Client: What surface of the target does this antibody Fv cover?

Consultant: It covers a patch of strands and neighbouring loops on bacterial large ribosomal subunit protein uL24, where prolines, serines and cysteines lie among aliphatic and basic side chains.

Client: Here is the target: MEKIKKNDLVKVLSGKDRGKSGRVLKVLPKDNLVVVEGLNIRKRHRRPKRQGEKGQVVQVPSPIHISNAMLICPSCSKPQRTKSVLDDKGHRTRVCRKCGAKIP

And the starting design: VH: EVQLVESGAEVKKPGSSVKVSCKASGGDFSFEPMSWVRQAPGQGLEWMGRIYPYGSITRYAQKFQGRVTITADESTSTAYMELSSLRSEDTAVYYCAREDVSIQPGALAYWGQGTTVTVSS VL: QSALTQPASVSGSLGQSVTISCTGTSSVVDNIEDVSWYQQHPGKAPNLMIYDTNRASGVSNRFSGSKSGNTASLTISGLQAEDEADYYCSSQNSNYQLVFGGGTKLTVL

Predicted complex (target, then binder):
């Protein structure tokens, strides 16, 4: 079972952002969610910090389910499935199933 | 805003090597691929290779395999392209170009100003 | 030899539309995927115009990209004098290497 990590580039596979890509800003592993930069933007109303100021509407990326994101292999520059293997030092690492590149 | 500043023009003799640098500012250098593209006088664009700095993951065009080495220094946000065994046909402008990871892999959204390398005896 | 074929030149009159094609060779690219288009004026670096079928930031809506099968197309409507430039397509080959087409010189009449 491969994992999406912070800073991975991913392609979104479904929903309104299907076909778009972005860098993973955060992984929420307990919920199987990831936050991808620039995607799934939702508006949030923020309360004023000082009396007399107007509140703000800000745009923030909201999480998407990990099953809707596929890692883009940095060697292939394409969405690819990965596998977990032990490296020469006994650490688990991700390997691109298509080109065999080690994905840090 | 992403900016790419390349090293200055170079004049080289056949058989020597050249190393061009590309200093990046803005964006996240370690996780954004950097390509090298050259253009000989009056000719089209020719992709040479790319590096993903985190992990130094490279891919080269077949034509340059064995002669080109692309490296990156994450601490200075600088990519390098070294081309060895220079010939007169390597006379060209050498561009670094950076992907915008928010749009599409392989789309070269930001370009350096180009480095002229002249190979003559 | 380029794996992406473009016409060497195209021309059009001010205010008209032109289309520049980019066709993958059958031995290397079965379908054109993730094609990008670049504009280059003399003496300047290339400028990203289109990625797949989307306009890059700041690019006029006179530029549009489309694709069908093994051919991608760049259409420029309402031709203006400043559109006179060289245009390149790019895509990945089957070995995940980026390739450029040979370029198309657009002349505005």
């Amino acid at each position: 079972m491969e994992k999406i990590k912070k800073n991975d580039l991913v392609k979104v596979l479904s929903g309104k952002d299907r076909g778009k890509s972005g860098r993973v800003l955060k992984v929420l592993p307990k919920d199987n969610l990831v936050v991808v930069e620039g995607l799934n933007i939702r508006k949030r109303h923020r309360r004023p910090k000082r009396q007399g100021e107007k509140g703000q509407v800000v745009q923030v990326p909201s999480p998407i389910h990990i099953s809707n994101a596929m890692l883009i292999c940095p060697s292939c520059s394409k969405p690819q499935r990965t596998k977990s293997v032990l490296d020469d030092k006994g650490h688990r690492t991700r390997v691109c199933r298509k080109c065999g590149a080690k994905i840090p | 805003e992403v900016q790419l500043v390349e090293s200055g023009a170079e004049v080289k003799k056949p058989g020597s090597s050249v190393k061009v640098s590309c200093k990046a500012s803005g964006g996240d250098f370690s996780f954004e691929p950097m390509s090298w593209v050259r253009q000989a006088p009056g000719q089209g664009l020719e992709w040479m290779g790319r590096i993903y700095p985190y992990g130094s993951i490279t891919r080269y065009a077949q034509k340059f395999q064995g002669r080109v080495t692309i490296t990156a220094d994450e601490s200075t946000s600088t990519a390098y392209m070294e081309l060895s065994s220079l010939r007169s046909e390597d006379t060209a402008v050498y561009y670094c170009a950076r992907e915008d990871v928010s749009i599409q892999p392989g789309a070269l959204a930001y370009w350096g100003q180009g480095t002229t390398v002249t190979v003559s005896s | 030899q380029s794996a992406l074929t473009q016409p060497a030149s195209v021309s059009g009159s001010l205010g008209q539309s032109v289309t520049i094609s980019c066709t993958g060779t059958s031995s290397v690219v079965d379908n054109i995927e993730d094609v990008s288009w670049y504009q280059q004026h003399p003496g300047k670096a290339p400028n990203l115009m289109i990625y797949d079928t989307n306009r890059a930031s700041g690019v006029s809506n006179r530029f549009s990209g489309s694709k069908s099968g093994n051919t991608a197309s760049l259409t420029i409507s309402g031709l203006q004098a400043e559109d006179e430039a060289d245009y390149y397509c790019s895509s990945q080959n089957s070995n995940y290497q980026l390739v450029f087409g040979g370029g198309t010189k657009l002349t505005v009449l």

Consultant: All structures and binding outcomes here are computed predictions rather than measurements. Binder residues carry a VH or VL label, and numbering runs sequentially along each chain, without an antibody scheme.

Client: Does the first trial, VH P105F in CDR-H3, improve or worsen binding?

Consultant: It worsens predicted binding, so the start remains the running best. Proline rests against target I72 and S77. Phenylalanine keeps I72 but trades S77 for L9 and S21, and among other shifts VH I103 loses its backbone hydrogen bond to target S21. The larger ring may displace a loop that proline holds in shape.

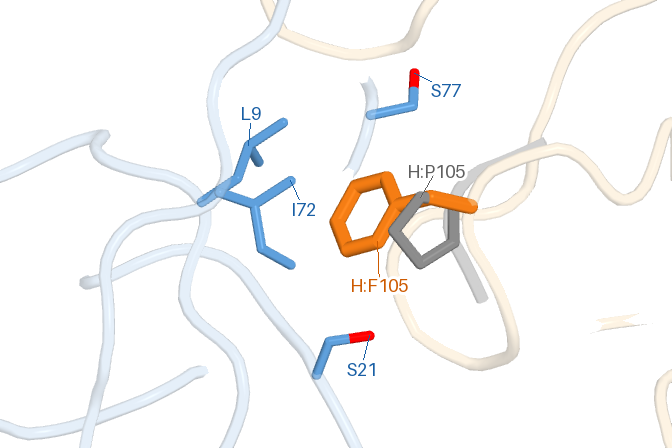
VH P105F beside target L9, S21, I72 and S77, with the old side chain gray, the new one orange and target residues blue. Dashes in these pictures mark polar contacts in a single prediction; some don't hold up in repeat predictions, and the text doesn't count them.

Client: With VL Y96N in CDR-L3, is binding stronger or weaker?

Consultant: Far weaker in the prediction, and the swap is dropped. Tyrosine lies against target C76, K78 and K98, whereas with asparagine the binder cannot be placed reliably. A broad ring can cover the hydrocarbon stems of lysines, which a short amide probably cannot.

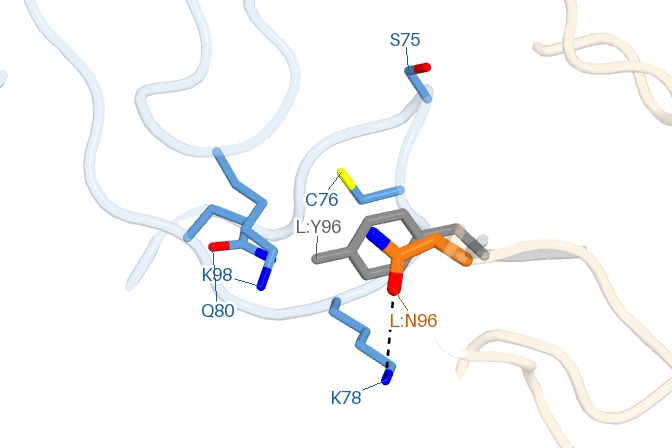
VL Y96N with target S75, C76, K78, Q80 and K98.

Client: Does VH D28S in CDR-H1 strengthen the binder's hold?

Consultant: Yes, predicted binding strengthens, making this the running best. Aspartate sits against target R23 and forms a salt bridge with it, while serine only grazes it. The VH I103 backbone bond to target S21 also goes. These losses don't explain the gain, but they suggest the salt bridge is dispensable.

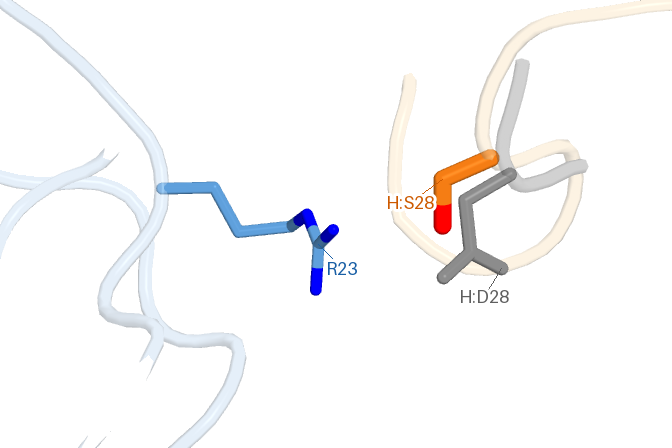
VH D28S beside target R23.

Client: Does VH S102R in CDR-H3 favour binding or disfavour it?

Consultant: It favours modelled binding and is carried forward. Serine just brushes target S21 and G22, while arginine extends to lie against E37. Its reach and positive charge plausibly suit that acidic residue, though no salt bridge is predicted.

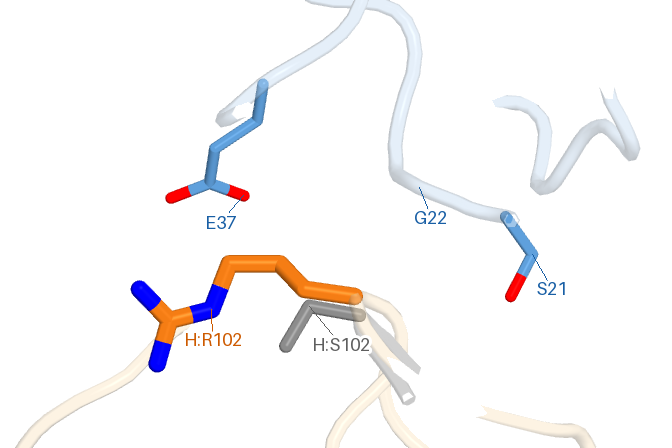
VH S102R with target S21, G22 and E37.

Client: Is binding improved or worsened by VH G106L, also in CDR-H3?

Consultant: Improved, by prediction, so leucine joins VH S28 and VH R102 in the running best. Glycine has no consistent contact, whereas leucine settles against target S77. VL Q92 gains a hydrogen bond to target K78, and VH R50 moves its bond from the backbone of target S75 to that of P74. Leucine may fill a gap and adjust how this target loop sits.

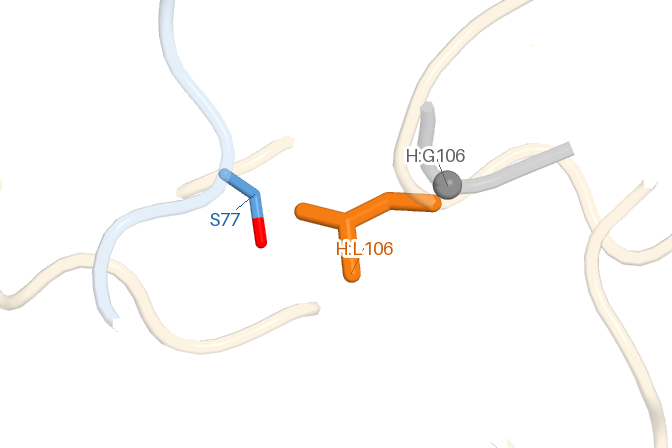
VH G106L beside target S77.

Client: Stronger or weaker for VH I57V in CDR-H2?

Consultant: Neither; predicted binding is about equal, and isoleucine stays. Both side chains meet target P74, S75 and P104. Valine is one carbon smaller but similarly branched, which appears sufficient against these prolines.

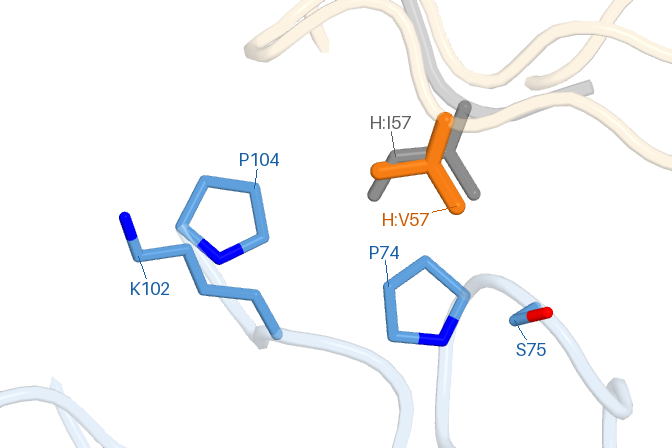
VH I57V with target P74, S75, K102 and P104.

Client: Does VL Y96V tighten the hold on the target?

Consultant: No, computed binding weakens, so tyrosine stays. In the running best it touches target C76 and K78, while valine reaches only C76. Being hydrophobic seems insufficient without the length to reach the lysine.

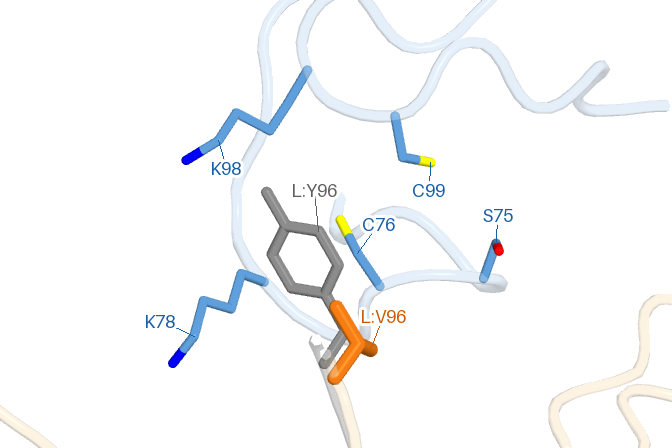
VL Y96V with target S75, C76, K78, K98 and C99.

Client: Is VH Y52F in CDR-H2 favourable or unfavourable?

Consultant: Neither, the prediction suggests, and the running best is unchanged. Either ring lies against target P74, so the hydroxyl appears to add little. VL Y96 picks up contacts with target K98 and C99, with no evident benefit.

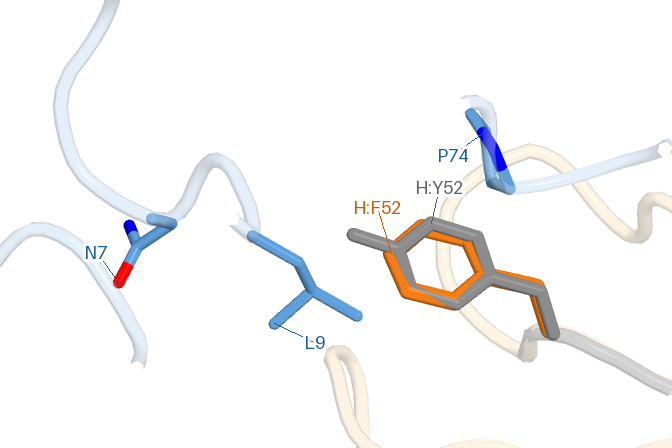
VH Y52F with target N7, L9 and P74.

Client: Can you tell me whether VH S28Y improves or worsens binding?

Consultant: It looks neutral in the prediction, so serine stays. Tyrosine leans on target R23, which serine hardly reaches, yet the added contact brings no clear gain. Since two such different residues fare alike, the earlier improvement may come from removing aspartate.

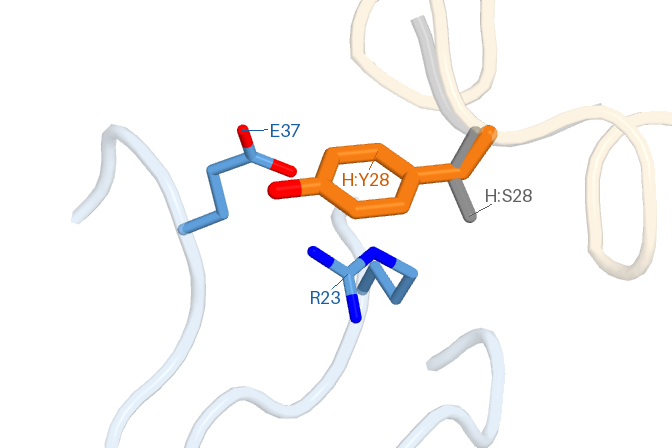
VH S28Y with target R23 and E37.

Client: Which word fits VH F31Y in CDR-H1, stronger or weaker?

Consultant: Neither; modelled binding is about level, and phenylalanine is retained. In the running best it contacts target N7 and R23, while tyrosine keeps only N7. The site seems to tolerate a hydroxyl, even without the R23 contact.

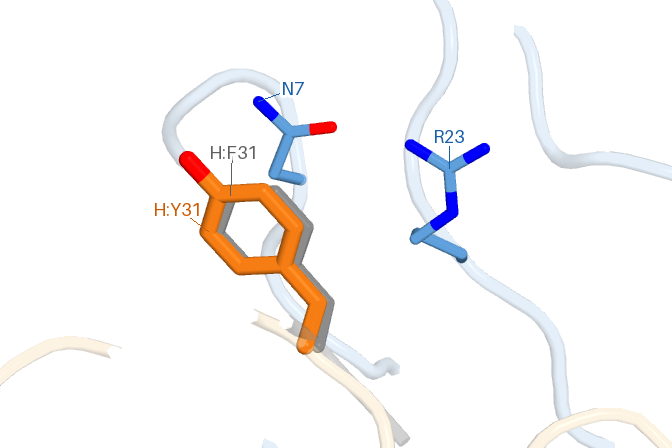
VH F31Y with target N7 and R23.

Client: Does VH R50E in CDR-H2 strengthen the hold?

Consultant: No, predicted binding is far weaker, and the swap is discarded. Arginine hydrogen-bonds to target S77 and the backbone of P74; the glutamate variant has no dependable placement. Glutamate is shorter, oppositely charged and unable to donate to a backbone carbonyl, any of which could account for the loss.

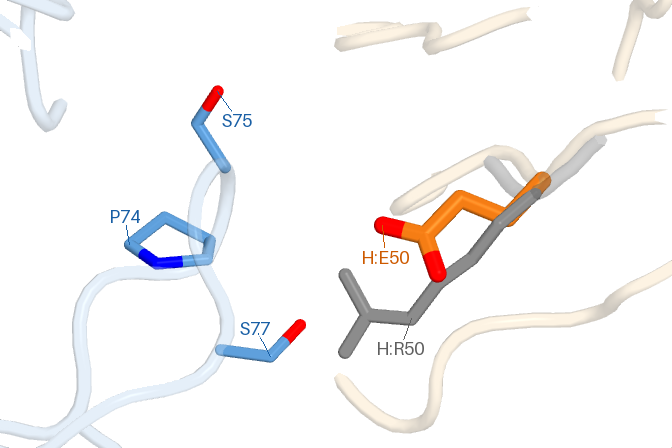
VH R50E, laid onto the earlier design's pose, with target P74, S75 and S77.

Client: Does VH F31S favour or disfavour binding?

Consultant: It disfavours computed binding, so phenylalanine stays. Serine keeps target R23 but loses N7, and VL Y96 shifts from target K78 to K98. Tyrosine at VH 31 keeps N7 at no clear cost, so an aromatic ring reaching that asparagine is probably what matters.

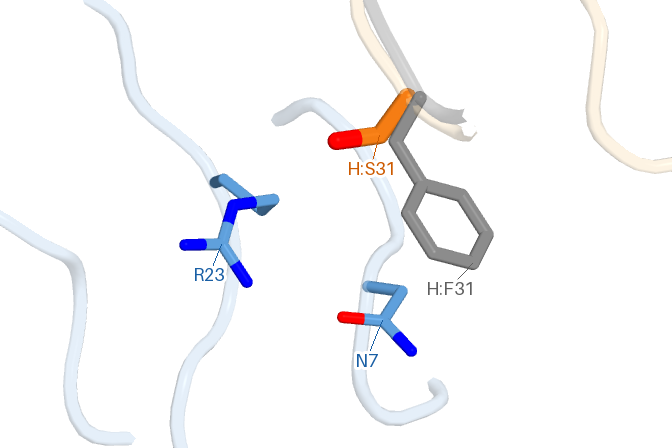
VH F31S with target N7 and R23.

Client: Can you say whether VL Y96E improves or worsens binding to the target?

Consultant: It greatly worsens predicted binding and is not kept. Glutamate retains target C76 but loses K78, and VL Q92 loses its hydrogen bond to that lysine too. An acid might seem a natural partner for nearby lysines, but asparagine, valine and glutamate all fall short here, suggesting that the site prefers a large ring's surface.

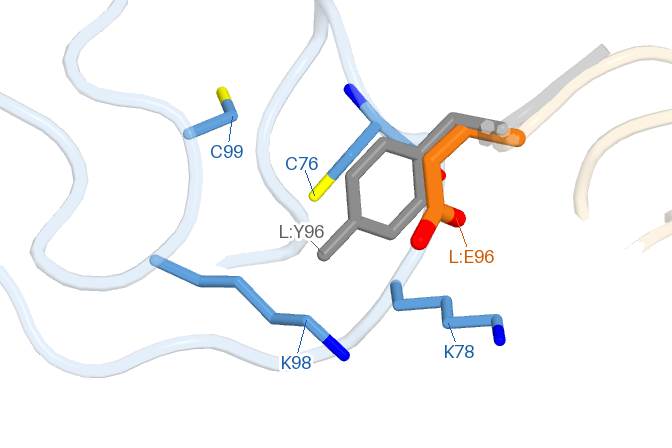
VL Y96E with target C76, K78, K98 and C99.

Client: Is binding stronger or weaker with VH R59Q in CDR-H2?

Consultant: It is expected to be far weaker, so arginine stays. Arginine hydrogen-bonds to both the backbone and side chain of target S75, while with glutamine the binding arrangement is uncertain. Glutamine can donate hydrogen bonds too, so arginine's reach, charge or broad guanidinium group is probably needed.

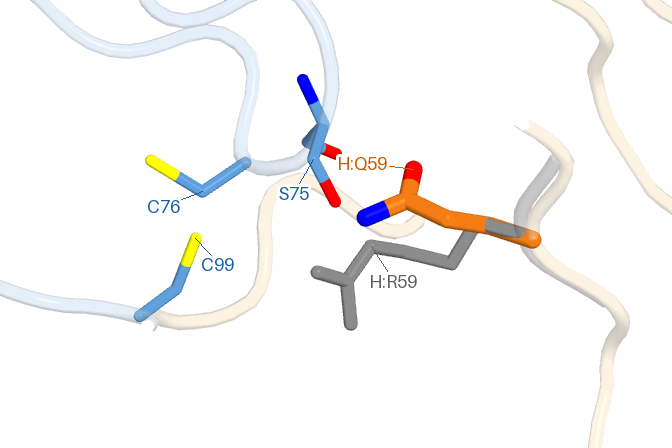
VH R59Q, laid onto the earlier design's pose, with target S75, C76 and C99.

Client: Does VH Y54F in CDR-H2 give a firmer hold?

Consultant: No, predicted binding stays roughly where it is, and tyrosine remains. Both rings rest on target P104. As at VH 52, the aromatic face against a proline seems to matter more than the hydroxyl.

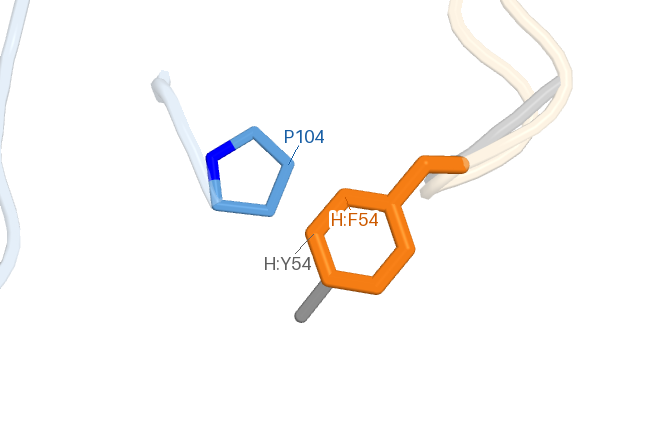
VH Y54F beside target P104.

Client: Which design is best overall?

Consultant: The one carrying VH D28S, VH S102R and VH G106L. It is predicted to bind far better than the start, with a confidently modelled interface.

Its sequence is: VH: EVQLVESGAEVKKPGSSVKVSCKASGGSFSFEPMSWVRQAPGQGLEWMGRIYPYGSITRYAQKFQGRVTITADESTSTAYMELSSLRSEDTAVYYCAREDVRIQPLALAYWGQGTTVTVSS VL: QSALTQPASVSGSLGQSVTISCTGTSSVVDNIEDVSWYQQHPGKAPNLMIYDTNRASGVSNRFSGSKSGNTASLTISGLQAEDEADYYCSSQNSNYQLVFGGGTKLTVL

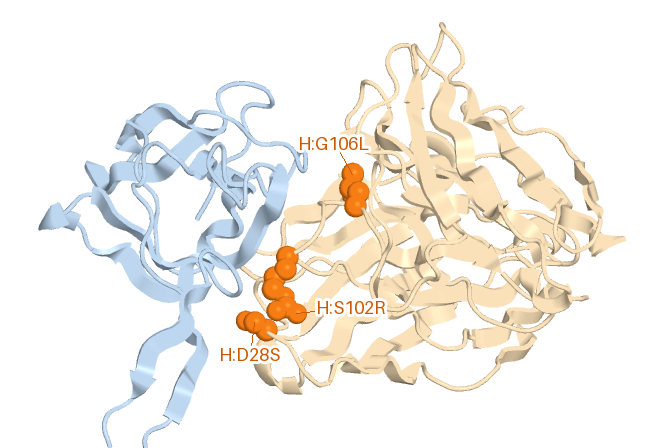
The whole final complex, with the target pale blue, the binder pale orange and side chains that differ from the start as orange spheres.

Client: What does this target want from a binder?

Consultant: The predictions favour a close grip on the target loop from P74 to K78. Arginines at VH 50 and VH 59 supply hydrogen bonds, supported by VL Q92, while tyrosine at VL 96 covers target C76 and K78. In CDR-H3, they favour proline at VH 105 and leucine at VH 106 against target S77. Arginine at VH 102 is also preferred, although its contact with target E37 is not among those of the final interface.

Around that core, they favour an aromatic ring at VH 31 against target N7, and uncharged serine or tyrosine at VH 28. The contacts with the target's prolines tolerate conservative single swaps: tyrosine or phenylalanine at VH 52 and VH 54, and isoleucine or valine at VH 57.

The largest predicted losses come from glutamate at VH 50, glutamine at VH 59, and asparagine or glutamate at VL 96. Valine at VL 96, serine at VH 31 and phenylalanine at VH 105 are also best avoided. A nearby opposite charge is an unreliable guide here, since the predictions disfavour an acid beside both target R23 and target K78.